A tryptophan in a loop, with a glycine on one side and an arginine on the other, was the most distinctive residue of this site. It belonged to a GNAT-family acetyltransferase from Eubacteriales, the target of an 85-residue minibinder. All structures and outcomes described here, including every effect on binding, were computational predictions and not laboratory measurements.

Target sequence, possibly a single domain of the protein: MITYIDQNLQPDHINQVRLAVGWRALDEARYAEALQKTVYALMAYDDDRPVGLARLIGDGICYVIVDVAVDPAYQKQGIGKTLVLQLLEYVRRQLDKDQDCKILLNASYGKEDFYQKLGFQKMHTGTGMQLILSR

Starting binder: MTFVEQLMGTGFELTPREAERVQRAVEAGASPEEIEAILKELGSGLTAEVVREQLEVVKSTEGRPPEEQIAAFQEVIERAARARR

Computed backbone of the complex, before any changes:
């Protein structure tokens, strides 16, 4: 049975999901600090097994969705959709009447249709840019 | 796309120095086991078997649109994950 947890997220469980999708494990203490600065995040579990993750950062005017991942063995069960919809619902509950906000994300190649079906659209006002900064 | 570019396209984030280290090993003809060892130091769970197949994907998808190359690269990981079930 798939359940969703949005409190007491565990960095080691986050790393299990990250490794399952082929991403890099992150330092657990650093991720714990990042979670303290995170607006909202949740994980999906199959019983005690972490199988999905999504995270929201931002300030009420602009948000970014990051770390959307679902264990490949659990894909095509609506888990990714539920994770993202929960982030959108959280943001919707923060808005006062007649307020709007912007929610950004970087869609991995091949995931554009998934996000478009959830109401996102490709940006045509510019190109996304990133910098990987090291000390 | 290089091996490193495809790896990063699947969400494995590397600093420029880390990316250079991995790409140099690939260009020098390092074995999948040697590449696995480097990636493990960087926090990867990718096995030599996955890396071997990923190296073949880089060759077989050369010249295709980036989204096709990355999708094929990621499928290696997804097949391996399903096989563990």

That tryptophan was the target's W23, and the starting binder met its loop from several directions. Binder F12 lay against target W23 and R24, while binder E18 formed a salt bridge with the arginine. Binder T10 hydrogen-bonded to W23, and E13 and L42 to R24, all through backbone atoms, and binder G43 paired main chain to main chain with target A25. Nearby, binder T15 and P16 rested on target I132.

The binder's fifth helix supplied the rest of the interface. Its E67 and I70 leaned on target Y109, its Q74 hydrogen-bonded to the backbone of target V21, its I77 covered target G22, and its E78 and A81 met target P72. Just past the helix, binder R85 lay near target R49 and A73 and formed a salt bridge with target D71. Each candidate carried substitutions in the binder and was compared with the incumbent, the best design up to that point.

The first candidate, F12Y/L46G, ranked lower than the starting design. It could not be placed on the target with confidence, so its contacts were unknown. Tyrosine added a hydroxyl to the ring that had lain against target W23 and R24, while glycine removed a loop side chain that had grazed target G22 and probably loosened the backbone. Either could have been responsible.

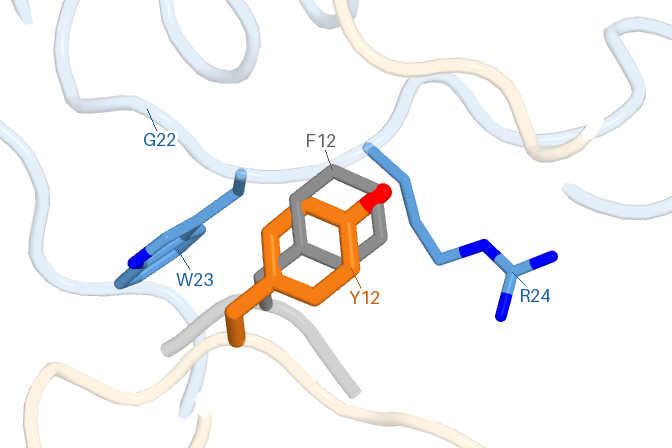
F12Y beside target G22, W23 and R24, with the old side chain in gray, the new one in orange and target residues in blue. Each close-up shows one of several predicted models, with close polar atoms joined by dashes; the text follows the consensus of the predictions, so the two can differ.

L14F/E18N underperformed in silico, and its position on the target was also uncertain. Binder L14 had only brushed target R24 and I132, but E18 had been the arginine's charged partner. Asparagine is shorter and neutral and cannot make that salt bridge. This was a plausible cause, although the bulkier ring at position 14 may have contributed.

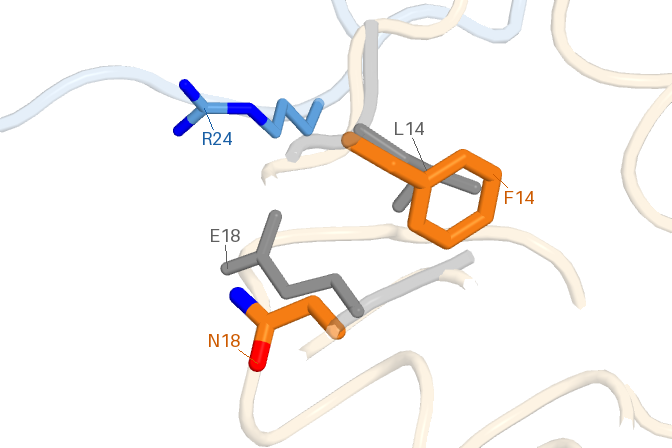
L14F and E18N with target R24.

E67S left the ranking about where it was. Serine still touched target Y109, as glutamate had, which suggested that neither the length nor the negative charge of the original side chain mattered much. The starting design remained the incumbent.

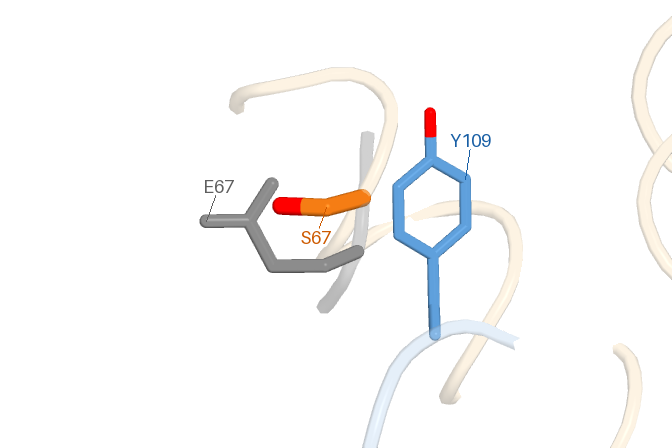
E67S next to target Y109.

With P66I, the modelled interface was essentially unchanged. Proline had been at the edge of contact with target Y109, and isoleucine settled against the ring. The closer contact brought no evident benefit, and the substitution was not kept.

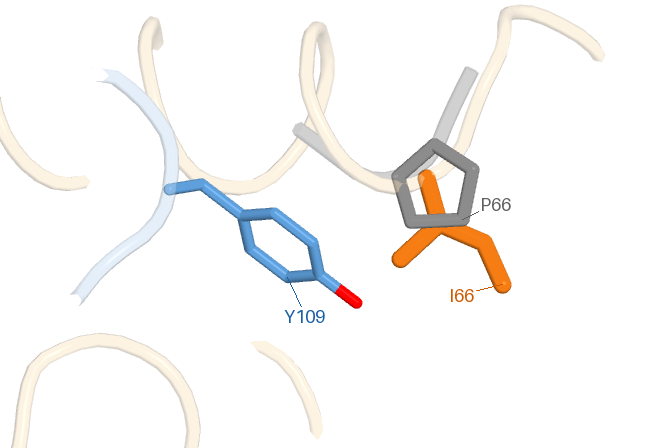
P66I next to target Y109.

F12Q/I77M was predicted to destabilize the complex severely, and no reliable binding arrangement emerged. Glutamine put a flexible polar group where an aromatic ring had covered target W23 and R24. Methionine put a longer chain where isoleucine had sat over target G22. Two parts of the binder's hold on the same loop changed together, so their effects could not be separated.

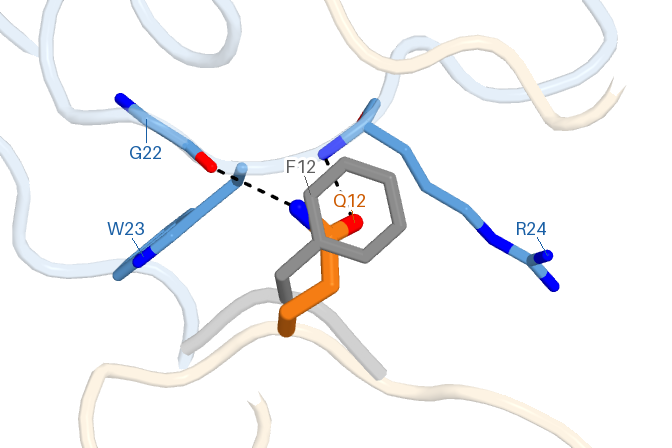
F12Q with target G22, W23 and R24.

E13K/L42A ranked far lower, again without a trustworthy model of the complex. Both original residues had made backbone hydrogen bonds with target R24. Such bonds can survive a change of side chain, but they depend on the main chain staying in place. Lysine may have been repelled by the arginine, or alanine may have given too little support to the end of the binder's third helix.

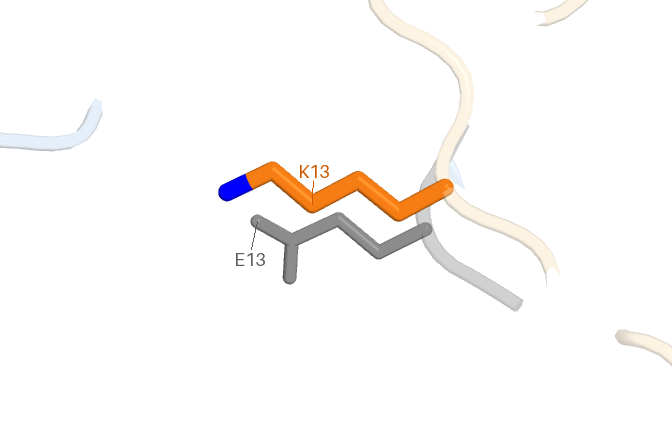
E13K, with no target residue near enough to be drawn.

E13D/I77V outperformed the starting design in silico and became the incumbent. Aspartate kept the negative charge and the backbone hydrogen bond to target R24, and it added a contact with target I132. Valine, one carbon smaller than isoleucine, exchanged firm contact with target G22 for a light touch across A20, V21 and G22. The shorter side chains may have let the binder seat more comfortably, but neither was tested alone.

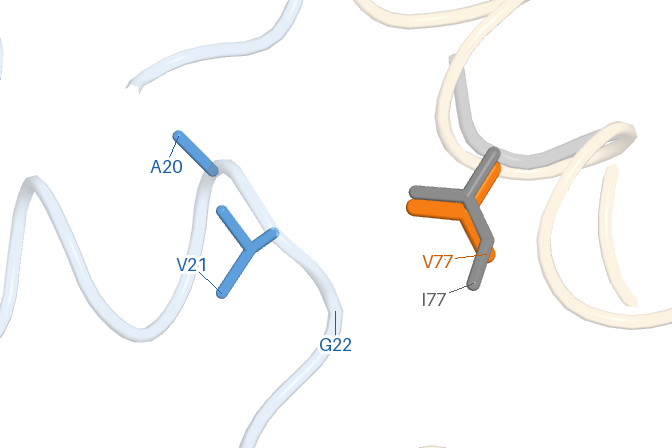
I77V facing target A20, V21 and G22.

When G11L was added, the modelled interface deteriorated. Leucine made real contact with target W23, which glycine had only skimmed, so the contacts alone did not explain the loss. Glycine can adopt backbone angles that are costly for other residues, and the binder may have needed that freedom between T10 and F12.

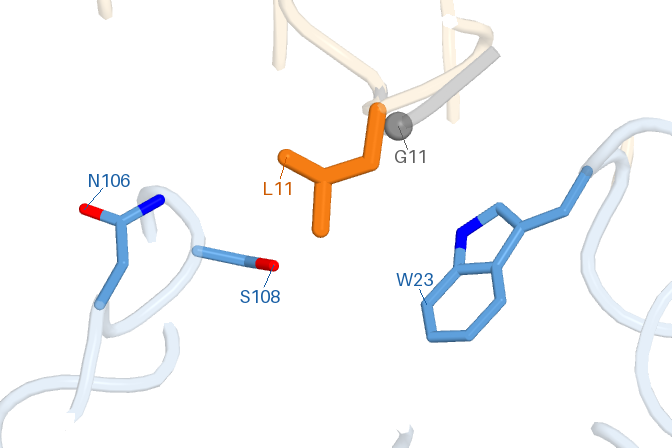
G11L with target W23, N106 and S108.

A71I was predicted to stabilize the complex and was carried forward. Alanine had made no consistent contact with the target, whereas isoleucine reached target Y109 alongside binder I70. As the only substitution, it could take the credit, and the likely reason was that a larger nonpolar side chain covered more of the tyrosine. Together with P66I, it suggested that the benefit depended on where around the ring the bulk was added.

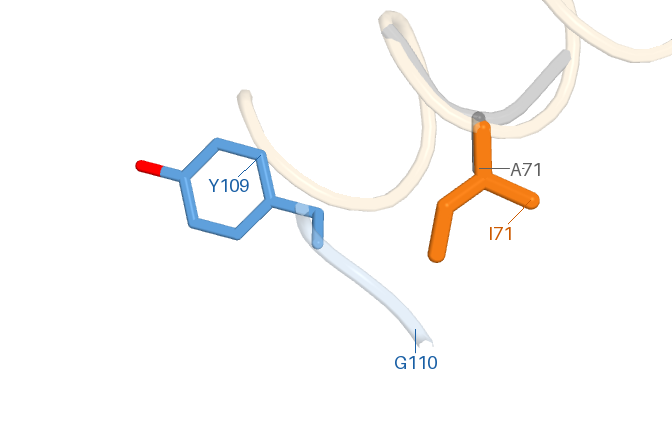
A71I beside target Y109 and G110.

D13I/E67M ranked below the new incumbent. Isoleucine preserved the backbone hydrogen bond to target R24 and the contact with target I132, and methionine still lay against target Y109. However, binder T15 lost its own contact with I132. Since position 67 had tolerated serine, suspicion fell more naturally on position 13, where a branched, uncharged residue might have shifted the loop, but that remained an inference.

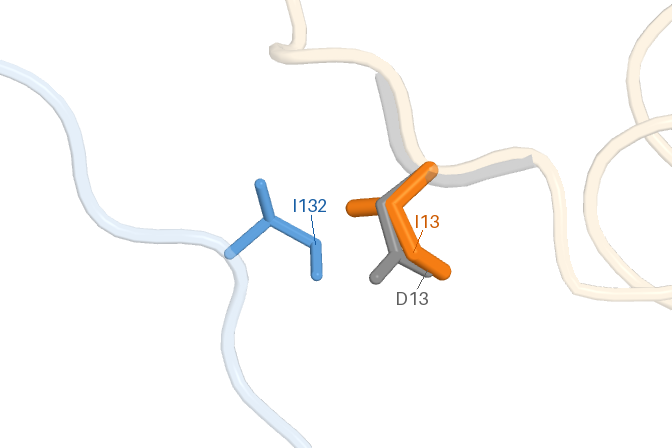
D13I next to target I132.

F12H underperformed by a wide margin in silico. Histidine still touched target W23 and even gained a hydrogen bond to the backbone of target G22. It lost the contact with target R24, though, and binder T10 lost its backbone hydrogen bond to W23. This single substitution showed how sensitive position 12 was: the smaller, more polar ring apparently could not hold the local arrangement that phenylalanine supported.

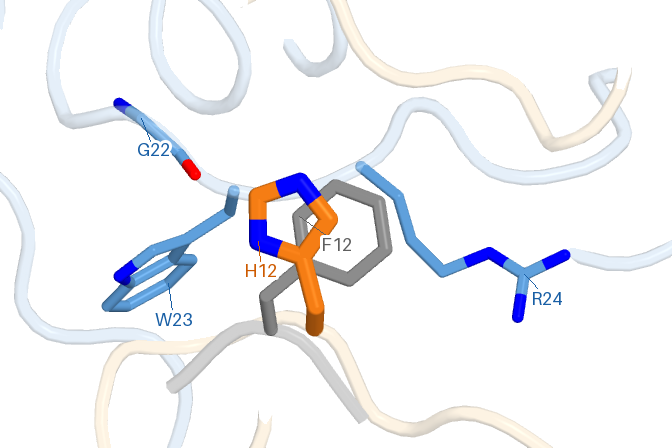
F12H with target G22, W23 and R24.

The modelled interface deteriorated sharply with S44N/L46M. Serine had just reached target L19, and asparagine instead hydrogen-bonded to the backbone of target G22. Methionine lost the faint contact that leucine had made with that glycine. These small changes did not account for so large a drop, although a disturbance of the binder loop that included G43 was one possibility.

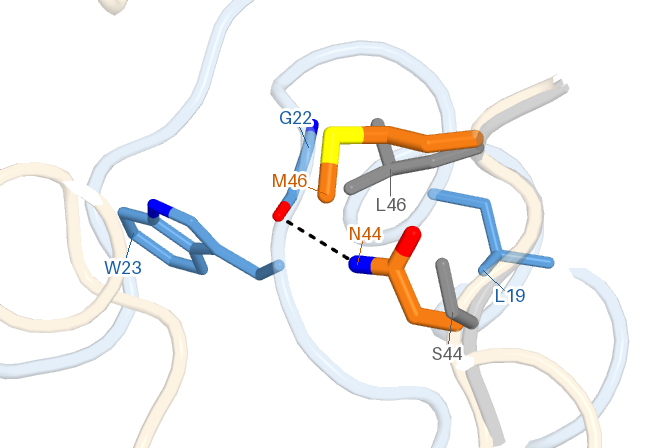
S44N and L46M near target L19, G22 and W23.

F12A/I71Y was predicted to destabilize the complex greatly, and its placement on the target could not be trusted. Alanine removed the whole ring that had met target W23 and R24, a loss consistent with the result for histidine. Tyrosine at position 71 might also have crowded target Y109, but this pairing could not show whether it was tolerated.

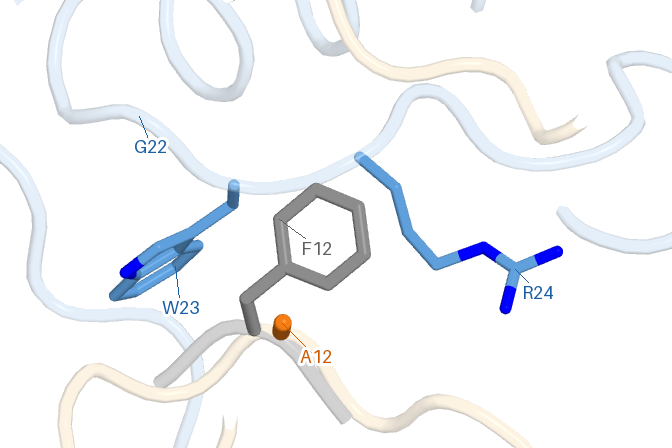
F12A with target G22, W23 and R24.

L42Y/E67R ranked higher and replaced the incumbent. Tyrosine kept the backbone hydrogen bond to target R24. Arginine maintained the contact with target Y109 and added a salt bridge to target E112, while binder V77 came to rest more firmly on target V21. The new charge pair was the most visible explanation, but the tyrosine or the slight reseating of the helix could equally have mattered.

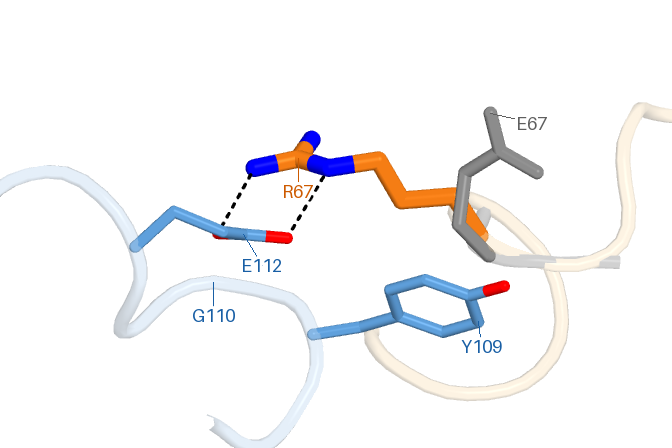
E67R with target Y109, G110 and E112.

Q74R/E78Y was predicted to stabilize the complex further, and both substitutions were retained. Glutamine had hydrogen-bonded to the backbone of target V21, and the longer arginine bonded to the backbone of target Y109 instead. Where glutamate had touched only target P72, tyrosine spread across V21, P72 and Q75, a patch suited to a broad ring. Binder I71 gave up a contact with target G110, and binder V77 its firmer one with V21. The exchange was favorable overall, though the share of each substitution was unknown.

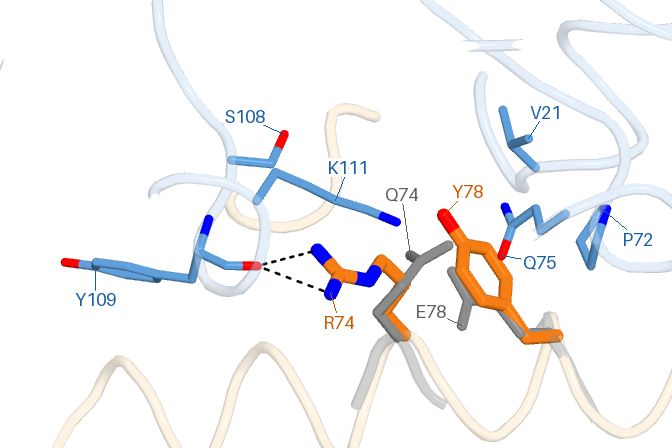
E78Y and Q74R with target V21, P72, Q75, S108, Y109 and K111.

Y78M/R82E underperformed against this incumbent in silico. Methionine reached target P72 but not V21 or Q75, and glutamate lost the contact that binder R82 had been making with P72. Binder I71 regained its contact with target G110, which evidently did not compensate. Both substitutions thinned the cover around the proline, a reasonable explanation for the decline.

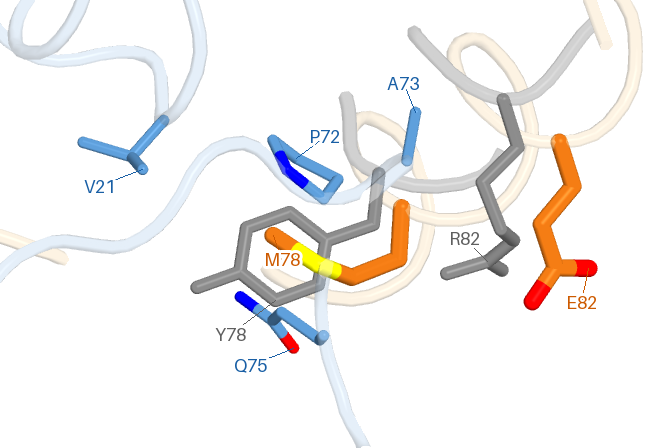
Y78M and R82E near target V21, P72, A73 and Q75.

L14I/A81L ranked much lower. Isoleucine brushed target R24 and I132 just as leucine had, while the new leucine at 81 extended beyond target P72 to A20 and V21. Contacts also shifted at a distance: binder T15 moved from target S134 to I132, binder P16 gained I132 as D13 lost it, and binder I71 touched target G110. The larger residue at 81 may have wedged the helix into a poorer position, although the change in branching at 14 could not be excluded.

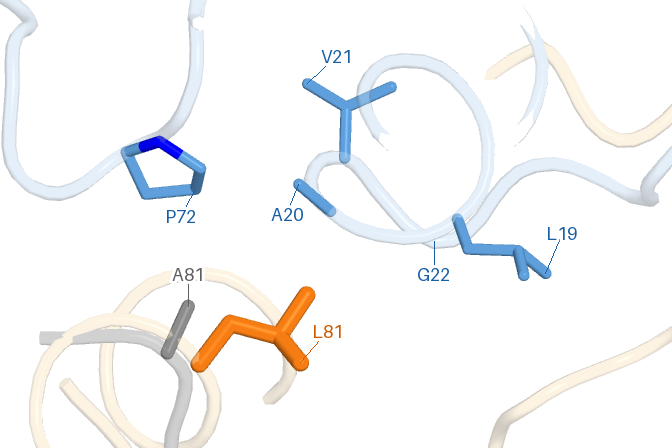
A81L with target L19, A20, V21, G22 and P72.

F12Y/R67Y was predicted to destabilize the complex. Tyrosine at 12 lay against target W23 and R24 much as phenylalanine had. Tyrosine at 67 kept the contact with target Y109 but could not form the salt bridge to target E112. The missing bridge or the added hydroxyl at 12 might have been the cost; F12Y had now appeared in both this candidate and the first, but never alone.

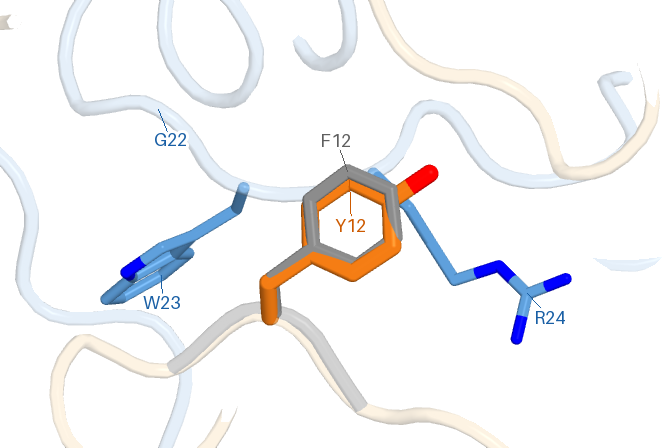
F12Y against target G22, W23 and R24.

R67E/I71L performed about as well as the incumbent in silico and was not adopted. Both new residues stayed against target Y109, but glutamate replaced the salt bridge with a negative charge close to target E112. Unless leucine offset a real penalty, the bridge was worth less than its appearance suggested. That argued against attributing the gain from L42Y/E67R, or the loss from F12Y/R67Y, to the bridge alone.

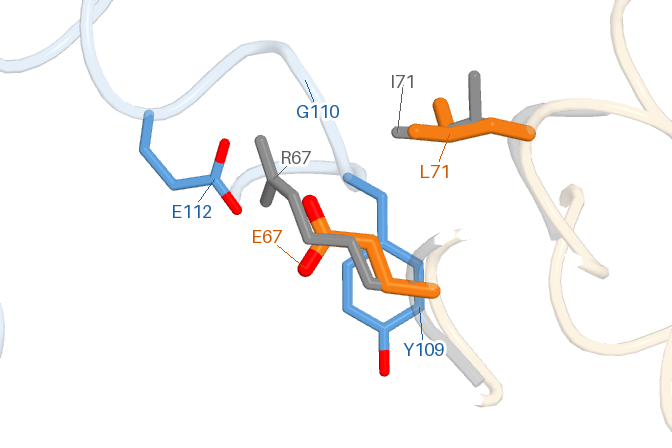
R67E and I71L with target Y109, G110 and E112.

The best design overall was therefore the incumbent established by Q74R/E78Y, which carried E13D/L42Y/E67R/A71I/Q74R/I77V/E78Y relative to the start. It ranked far higher than the starting binder, and its interface was predicted with confidence.

Final binder: MTFVEQLMGTGFDLTPREAERVQRAVEAGASPEEIEAILKEYGSGLTAEVVREQLEVVKSTEGRPPREQIIAFREVVYRAARARR

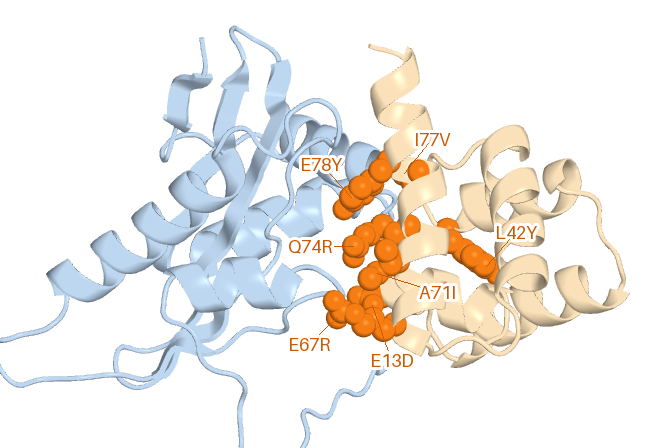
The whole final complex, with the target in pale blue, the binder in pale orange and side chains that differ from the start as orange spheres.

Taken together, the predictions favored a binder that held the target's W23 and R24 loop precisely. That meant phenylalanine at binder position 12, glycine at 11, acidic residues at 13 and 18, and backbone hydrogen bonds from positions 10, 13, 42 and 43, with tyrosine accommodated at 42. Along the fifth helix, they favored aliphatic side chains at 70 and 71 against target Y109, and arginine at 74 reaching its backbone. They also favored a broad aromatic at 78 across target V21, P72 and Q75, with small residues at 77 and 81 and arginine at 82. Position 67 appeared permissive, even in charge.

The clearest things to avoid were histidine at 12 and leucine at 11. Paired substitutions also cautioned against other replacements of F12, a positive or hydrophobic residue at 13, loss of the acid at 18, changes at 44 and 46, and added bulk at 81. An extra contact or hydrogen bond was not enough to make a candidate rank higher, particularly when the existing hold on the tryptophan loop was disturbed.